Scientist: The target is a nonstructural protein from unclassified Microviridae, possibly just one domain of it: MESNRYFKIFSVFDSKAASFGVPFADHQEGSAIRNFADAVNDGSNPNNMWHNHPEDFSLFQLAEFDNNTGEIVPIKPKSLVTASALQTFKQPELKLDA

The starting design is a 90-residue minibinder: SYEEALAERAEETIEEIYQIAEEMLEEAEEKGLEESAIEDYKYILDILLKNAENILKVLENPNAKPELKEKAEERLEEIKESVEKLREMV

This is the structural model for those sequences.
């Protein structure tokens, strides 16, 4: 079993603002993408810009963090997925009520 | 035109989904990922595949260039293969 020594540092890029949001960490790329997908598909908050304007936002990895040394090692920003690629159709039970 | 721009964006999005699916499958095959990581990839790929299927319907527009539709159809089949291989791993 691999240790939890290494974290990945992510941020969501806003192409309209030409800026990255506040960075956040996760041990695994898949977990970060899954959390991003859930946020993109959350229509319960009308101010959720990732849901409302998914074409403007992309998830990137920016760095790695070594928990043993405290070193942050930047990488060339790596685009992982656009929000529009993750936005799906609504759940059947949601609509059939609406 | 708007229809041409929409079709190009649709194919680009399917291409993105294909590349993500290939990368996730390669990582899962190359290395003993933990079961939870594979489950996360399966969850993500289910979303991406469904979106790719819906996007392909955009390319059924008769004004879309046939080569974009043909490429997108090929990519969709490749995405399905990657998803099936990943589903078999856990």
């Amino acid at each position: 079993m691999e240790s939890n020594r290494y974290f990945k540092i992510f941020s969501v890029f806003d192409s309209k603002a030409a800026s990255f949001g506040v960075p956040f960490a996760d041990h695994q790329e898949g977990s970060a993408i899954r959390n991003f997908a859930d946020a993109v598909n959350d229509g319960s908050n009308p101010n959720n810009m990732w849901h409302n304007h998914p074409e403007d936002f992309s998830l990137f990895q920016l760095a790695e963090f070594d928990n043993n040394t405290g070193e942050i090692v930047p990488i060339k920003p790596k685009s992982l997925v656009t929000a529009s690629a993750l936005q799906t159709f609504k759940q059947p039970e949601l609509k059939l009520d609406a | 035109s708007y229809e041409e721009a929409l079709a190009e964006r649709a194919e680009e999005t399917i291409e993105e989904i294909y590349q993500i699916a290939e990368e996730m499958l390669e990582e899962a095959e190359e290395k003993g990922l933990e079961e939870s990581a594979i489950e996360d990839y399966k969850y993500i790929l289910d979303i991406l595949l469904k979106n790719a299927e819906n996007i392909l319907k955009v390319l059924e527009n008769p004004n879309a260039k046939p080569e974009l539709k043909e490429k997108a159809e090929e990519r969709l089949e490749e995405i399905k293969e990657s998803v099936e291989k990943l589903r078999e791993m856990v």

How does it sit?

Colleague: Every structure and binding effect here is computed rather than measured. The binder docks through its first two helices. On helix 1, Thr13, Glu16 and Ile20 meet target Ala85, Thr82 and Val81, respectively. On helix 2, Asp40, Tyr41, Tyr43 and Ile44 cover the target helix spanning Gly30 to Asp38, while Ile47, Leu48 and Asn51 meet target residues 84 to 86.

Scientist: With that as the baseline, can a design with p.Leu6Lys and p.Thr13Ile out-bind it?

Colleague: Yes, by a wide predicted margin, and it becomes the baseline. On helix 1, Thr13 rests on target Ala85, whereas Ile13 also reaches Ser84 and Leu94. Lys6 grazes the target's tail, where Leu6 has no stable partner. Replacing a hydroxyl with more hydrocarbon plausibly suits this largely nonpolar patch, though neither mutation is tested alone.

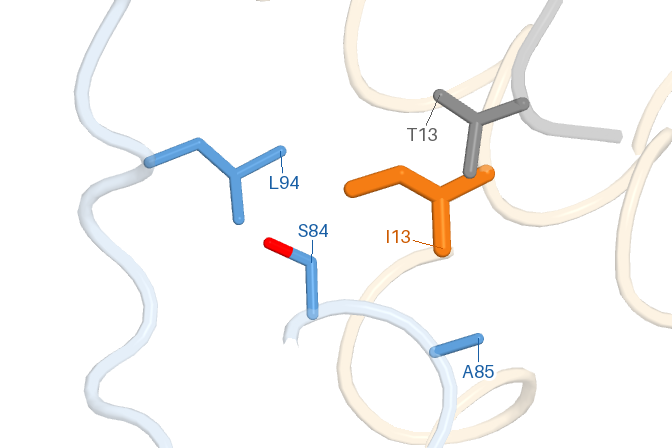
The p.Thr13Ile site with target Ser84, Ala85 and Leu94, showing the old side chain in gray, the new in orange and target residues in blue. Only one of the repeated predictions is pictured each time, with dashes for its possible hydrogen bonds; a bond that most other predictions lack is treated as absent in the text.

Scientist: What are p.Ile20Leu, p.Ile44Val and p.Ile47Arg likely to do to binding?

Colleague: Likely diminish it greatly. Leu20 keeps its contact with target Val81, but the shorter Val44 loses target Gly30. Ile47 lies against target Leu86 and Thr88, whereas Arg47 leaves Leu86 and only skims its neighbours. I suspect the thinner hydrophobic packing along helix 2.

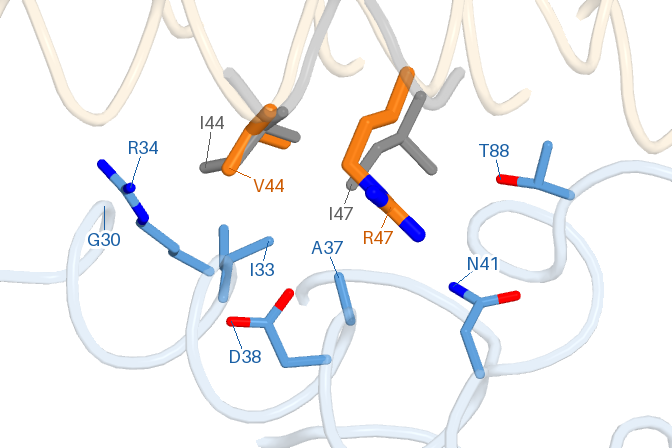
The p.Ile44Val and p.Ile47Arg sites with target Gly30, Ile33, Arg34, Ala37, Asp38, Asn41 and Thr88.

Scientist: How would p.Arg9Glu, p.Tyr43Met and p.Ile47Ser change the interaction?

Colleague: They are predicted to weaken it sharply. Glu9 drops Arg9's light contacts. Met43 stays on target Arg34 but lacks tyrosine's hydroxyl for bonding to Asp38, and little Ser47 hardly reaches target Leu86. The binder shifts, and its Glu16 loses the hydrogen bonds to target Thr82.

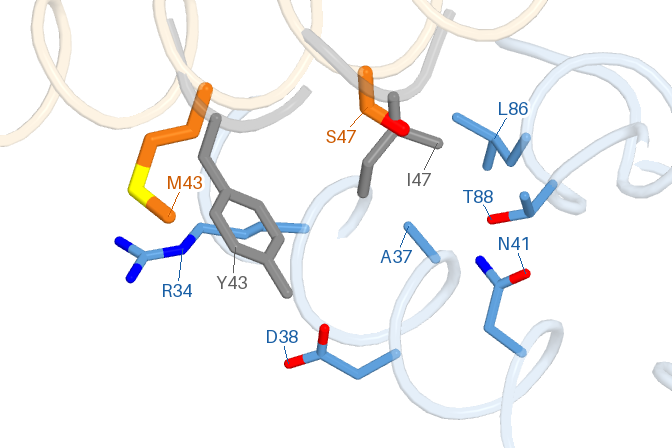
The p.Tyr43Met and p.Ile47Ser sites with target Arg34, Ala37, Asp38, Asn41, Leu86 and Thr88.

Scientist: Can p.Lys6Glu with p.Glu16Arg beat the baseline?

Colleague: No, it is predicted to fall far short, and it has no reliable placement. Both mutations reverse a charge. Baseline Lys6 only brushes the target, but Glu16 hydrogen-bonds to both the backbone and side chain of target Thr82. Arginine cannot accept hydrogen bonds as a carboxylate does, making it the likelier cause.

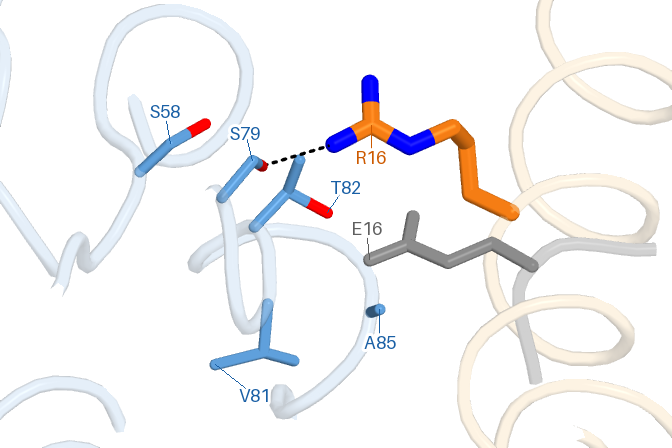
The p.Glu16Arg site with target Ser58, Ser79, Val81, Thr82 and Ala85.

Scientist: What should we expect from p.Leu48Met, p.Asn63Glu and p.Ser82Ala?

Colleague: Likely enhanced binding, so this design is the new baseline. Met48 lies on target Ala85 and Leu86, just as Leu48 does, while Ile13 loses Ala85. Binder positions 63, in a loop, and 82, on helix 3, have no lasting target contact before or after. Flexible methionine might fit better, or alanine might steady its helix, but the contacts don't explain the gain.

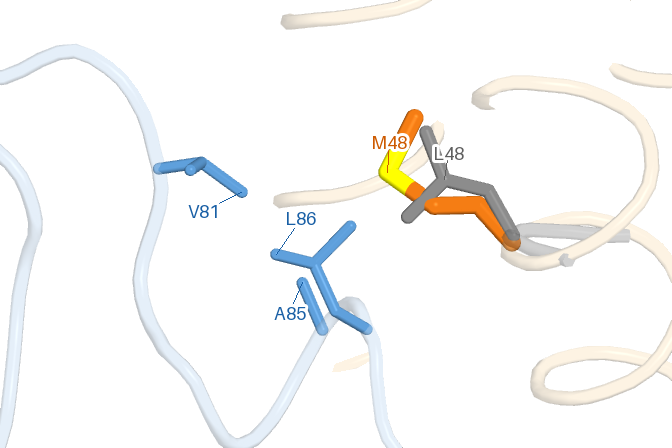
The p.Leu48Met site with target Val81, Ala85 and Leu86.

Scientist: How would p.Glu34Lys, p.Asp40Arg and p.Ile44Ser affect the interaction?

Colleague: They would weaken it severely in the prediction, leaving the docking uncertain. The binder's loop residue Glu34 only grazes target Gln28, but Asp40 forms a salt bridge with target Arg34, and Ile44 covers Gly30, Ile33 and Arg34. Arg40 would put like charges together, and Ser44 would remove much of that cover. Either could be costly.

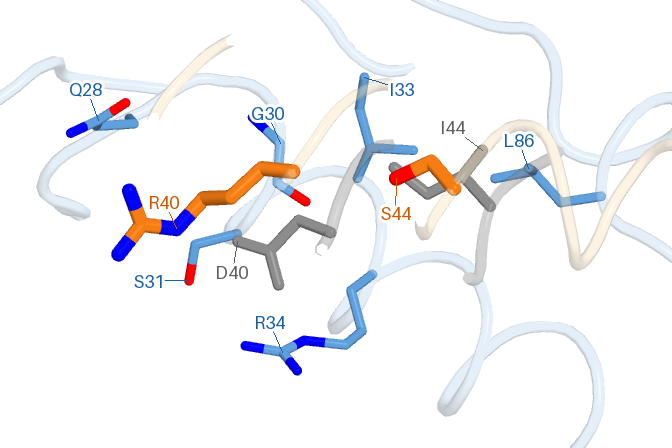
The p.Asp40Arg and p.Ile44Ser sites with target Gln28, Gly30, Ser31, Ile33, Arg34 and Leu86.

Scientist: Can a design with p.Glu16Gln and p.Asp40Leu bind more tightly than the baseline?

Colleague: No, it is predicted to be much weaker, and no dependable pose emerges. Both mutations remove a carboxylate. Leucine cannot form the salt bridge to target Arg34, and glutamine, though similar in shape to glutamate, may bond less well to target Thr82. Their effects can't be separated.

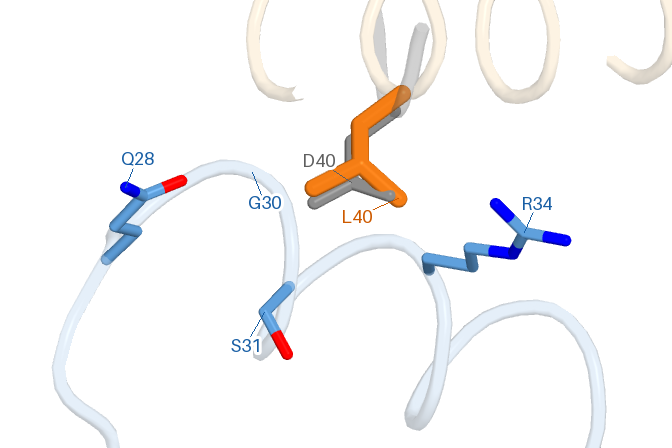
The p.Asp40Leu site, with the variant overlaid on the baseline's pose, and target Gln28, Gly30, Ser31 and Arg34.

Scientist: What are p.Ala37Asn, p.Tyr41His and p.Ile47Val likely to do?

Colleague: Likely diminish binding. Asn37 gains a hydrogen bond to target Gln28, which alanine only brushes, and Val47 keeps target Leu86 while adding Thr88. However, His41 scarcely reaches target Gly30, where Tyr41 sits snugly. Glycine leaves room for a large ring, so losing that fit may outweigh the new bond.

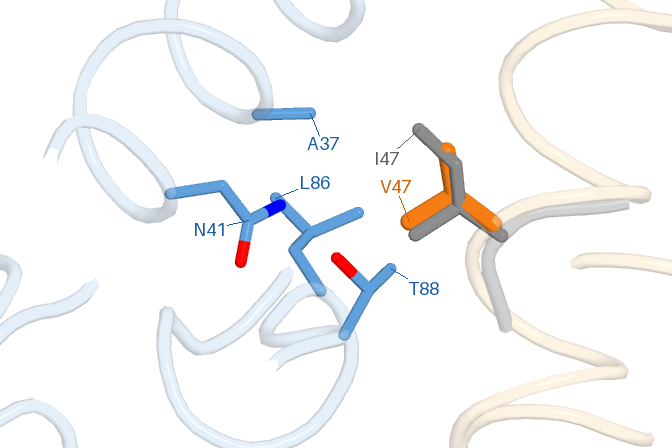
The p.Ile47Val site with target Ala37, Asn41, Leu86 and Thr88.

Scientist: How would p.Glu34Pro and p.Asn61Ser change things?

Colleague: They likely wouldn't change binding, and the baseline stays. Both are in binder loops. Pro34 gives up a faint contact with target Gln28, and position 61 has no steady partner either way, so little seems to be at stake.

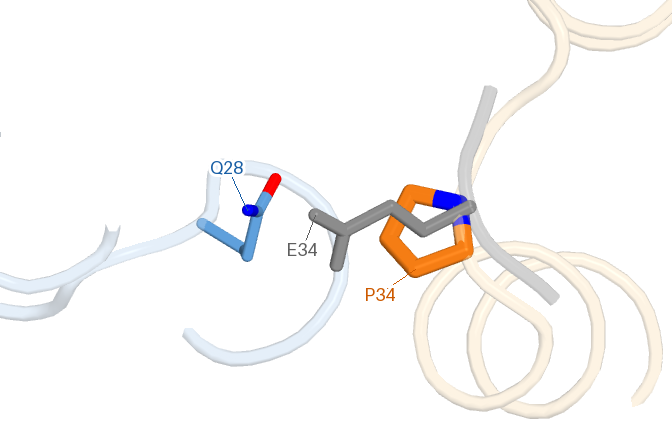
The p.Glu34Pro site with target Gln28.

Scientist: Can p.Glu34Asp, p.Ile44Met and p.Lys57Leu together out-bind the baseline?

Colleague: No, predicted binding is far poorer, with no trustworthy pose. Position 34 has just tolerated proline, and Lys57 makes no stable target contact. That points tentatively to Met44. It is still hydrophobic, but its long, unbranched chain may not reproduce isoleucine's fit against target Gly30, Ile33 and Arg34.

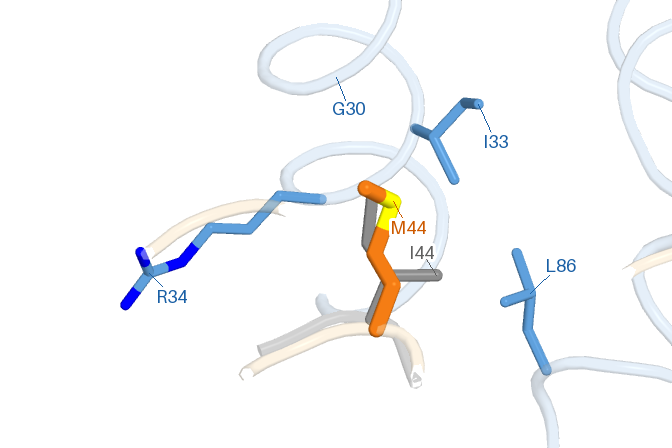
The p.Ile44Met site with target Gly30, Ile33, Arg34 and Leu86.

Scientist: What's the likely effect of p.Glu16Ala, p.Tyr43Lys and p.Met48Ile?

Colleague: Much weaker predicted binding, again without a settled pose. Ala16 has no side chain capable of bonding to target Thr82. Lys43 replaces the ring lying on target Arg34 and Asp38 with a positive charge, and Ile48 brings a branched shape to the site against target Ala85 and Leu86. All could contribute.

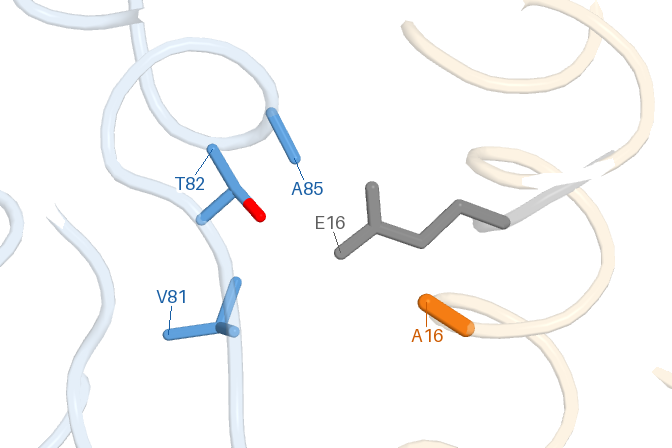
The p.Glu16Ala site with target Val81, Thr82 and Ala85.

Scientist: How would p.Tyr43Ala and p.Ile44Val alter the interaction?

Colleague: They are expected to weaken it. Ala43 still touches target Arg34 but loses Asp38, hydrogen bond included, and Val44 again misses target Gly30. Binder Asp40 picks up packing against target Ser31 and Arg34, apparently too little to make up for the smaller side chains.

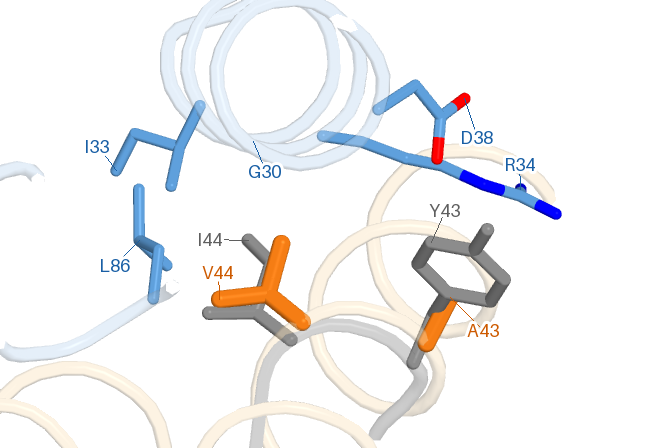
The p.Ile44Val and p.Tyr43Ala sites with target Gly30, Ile33, Arg34, Asp38 and Leu86.

Scientist: Can p.Glu34Pro paired with p.Arg87Glu outdo the baseline?

Colleague: No, the prediction is roughly a tie, so the baseline stays. Pro34 again loses its touch on target Gln28, and binder position 87, on helix 3, has no steady partner with either charge. Elsewhere, binder Arg9 gains a salt bridge to target Asp97 and binder Glu16 slips off Ala85, with no evident net effect.

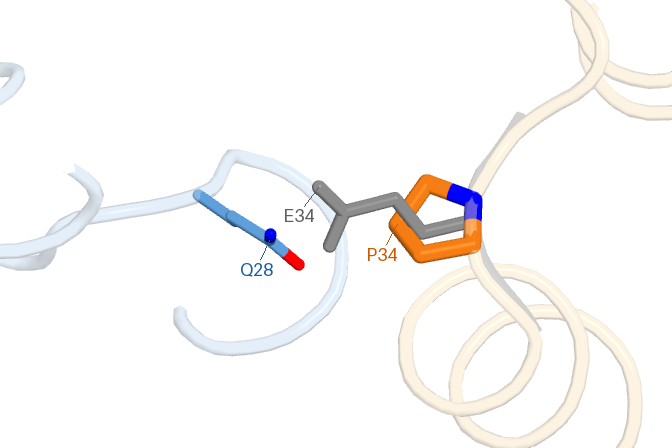
The p.Glu34Pro site beside target Gln28.

Scientist: What are p.Lys6Gly, p.Asp40Ile and p.Tyr41Arg likely to do to binding?

Colleague: Likely diminish it greatly. Position 6 has no steady contact before or after, though glycine may loosen the helix. Ile40 lies against target Gly30 and Arg34 without the salt bridge, and Arg41 loses Gly30 entirely. The binder docks differently, suggesting that Asp40 and Tyr41 help set its orientation.

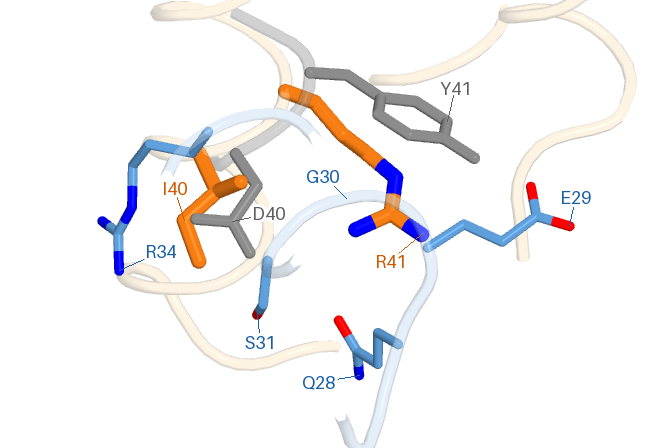
The p.Asp40Ile and p.Tyr41Arg sites with target Gln28, Glu29, Gly30, Ser31 and Arg34.

Scientist: How would p.Lys6Leu, p.Tyr43Glu and p.Asn54Lys change the interaction?

Colleague: They would weaken it greatly, by the prediction. Leu6 gains packing on target Leu94 and Leu96, and Lys54 hydrogen-bonds to the backbone of target Thr88, which Asn54 only grazes. Glu43 forms a salt bridge with target Arg34, but puts a negative charge beside Asp38, tyrosine's hydrogen-bond partner. Binder Asn51 also loses packing on target Gln87. Neutral tyrosine probably suits a site between opposite charges better.

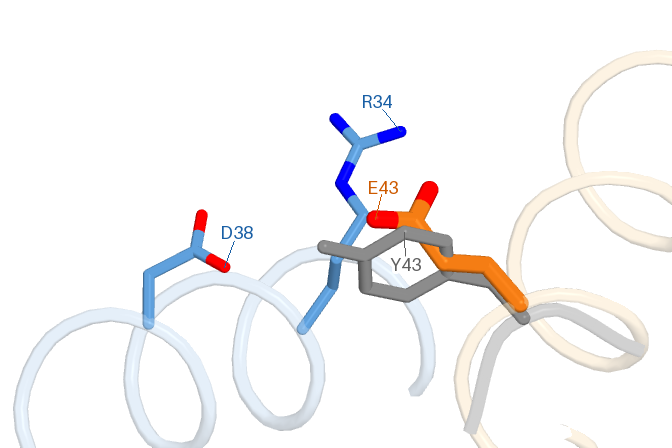
The p.Tyr43Glu site with target Arg34 and Asp38.

Scientist: Can a design with p.Ile47Phe and p.Ile55Tyr beat the baseline?

Colleague: No, it falls far short in predicted binding. Phe47 keeps target Leu86, and Tyr55 reaches target Phe89 from a previously unengaged position. But binder Glu16 loses its hydrogen bond to the backbone of target Thr82, and its packing on Thr82 and Ala85. The bulkier rings on helix 2 may lever helix 1 out of place.

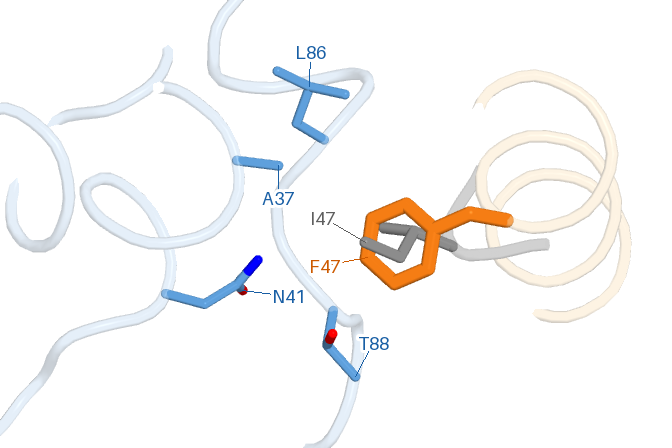
The p.Ile47Phe site with target Ala37, Asn41, Leu86 and Thr88.

Scientist: Which design is best overall?

Colleague: The one carrying p.Leu6Lys, p.Thr13Ile, p.Leu48Met, p.Asn63Glu and p.Ser82Ala. Its modelled interface is confident, and it is predicted to bind far better than the start: SYEEAKAERAEEIIEEIYQIAEEMLEEAEEKGLEESAIEDYKYILDIMLKNAENILKVLENPEAKPELKEKAEERLEEIKEAVEKLREMV

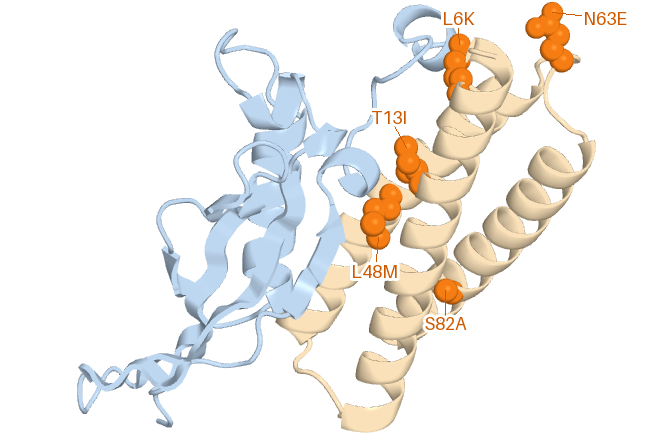
The whole final complex, with the target in pale blue, the binder in pale orange and side chains that differ from the start as orange spheres.

Scientist: So what does this target want from a binder?

Colleague: Mutations came in groups, so individual roles are inferred. The predictions favor hydrophobic side chains along target Val81 and Ser84 to Leu86, supplied by binder Ile13, Ile17, Ile20, Ile47 and Met48. Beside these, they favor a carboxylate at binder position 16 for target Thr82, and keep Asn51 bonding to the backbone of target Ser84, Ala85 and Gln87.

Against the other target helix, they favor Asp40 for the charge of Arg34, Tyr41's ring over Gly30, Tyr43 spanning Arg34 and Asp38, and Ile44 covering Gly30, Ile33 and Arg34. Binder positions 34, 61 and 87 appear tolerant. The predictions disfavor removing the carboxylates at 16 and 40, replacing either tyrosine, or changing the size or shape of Ile44 and Ile47, even when new contacts appear nearby.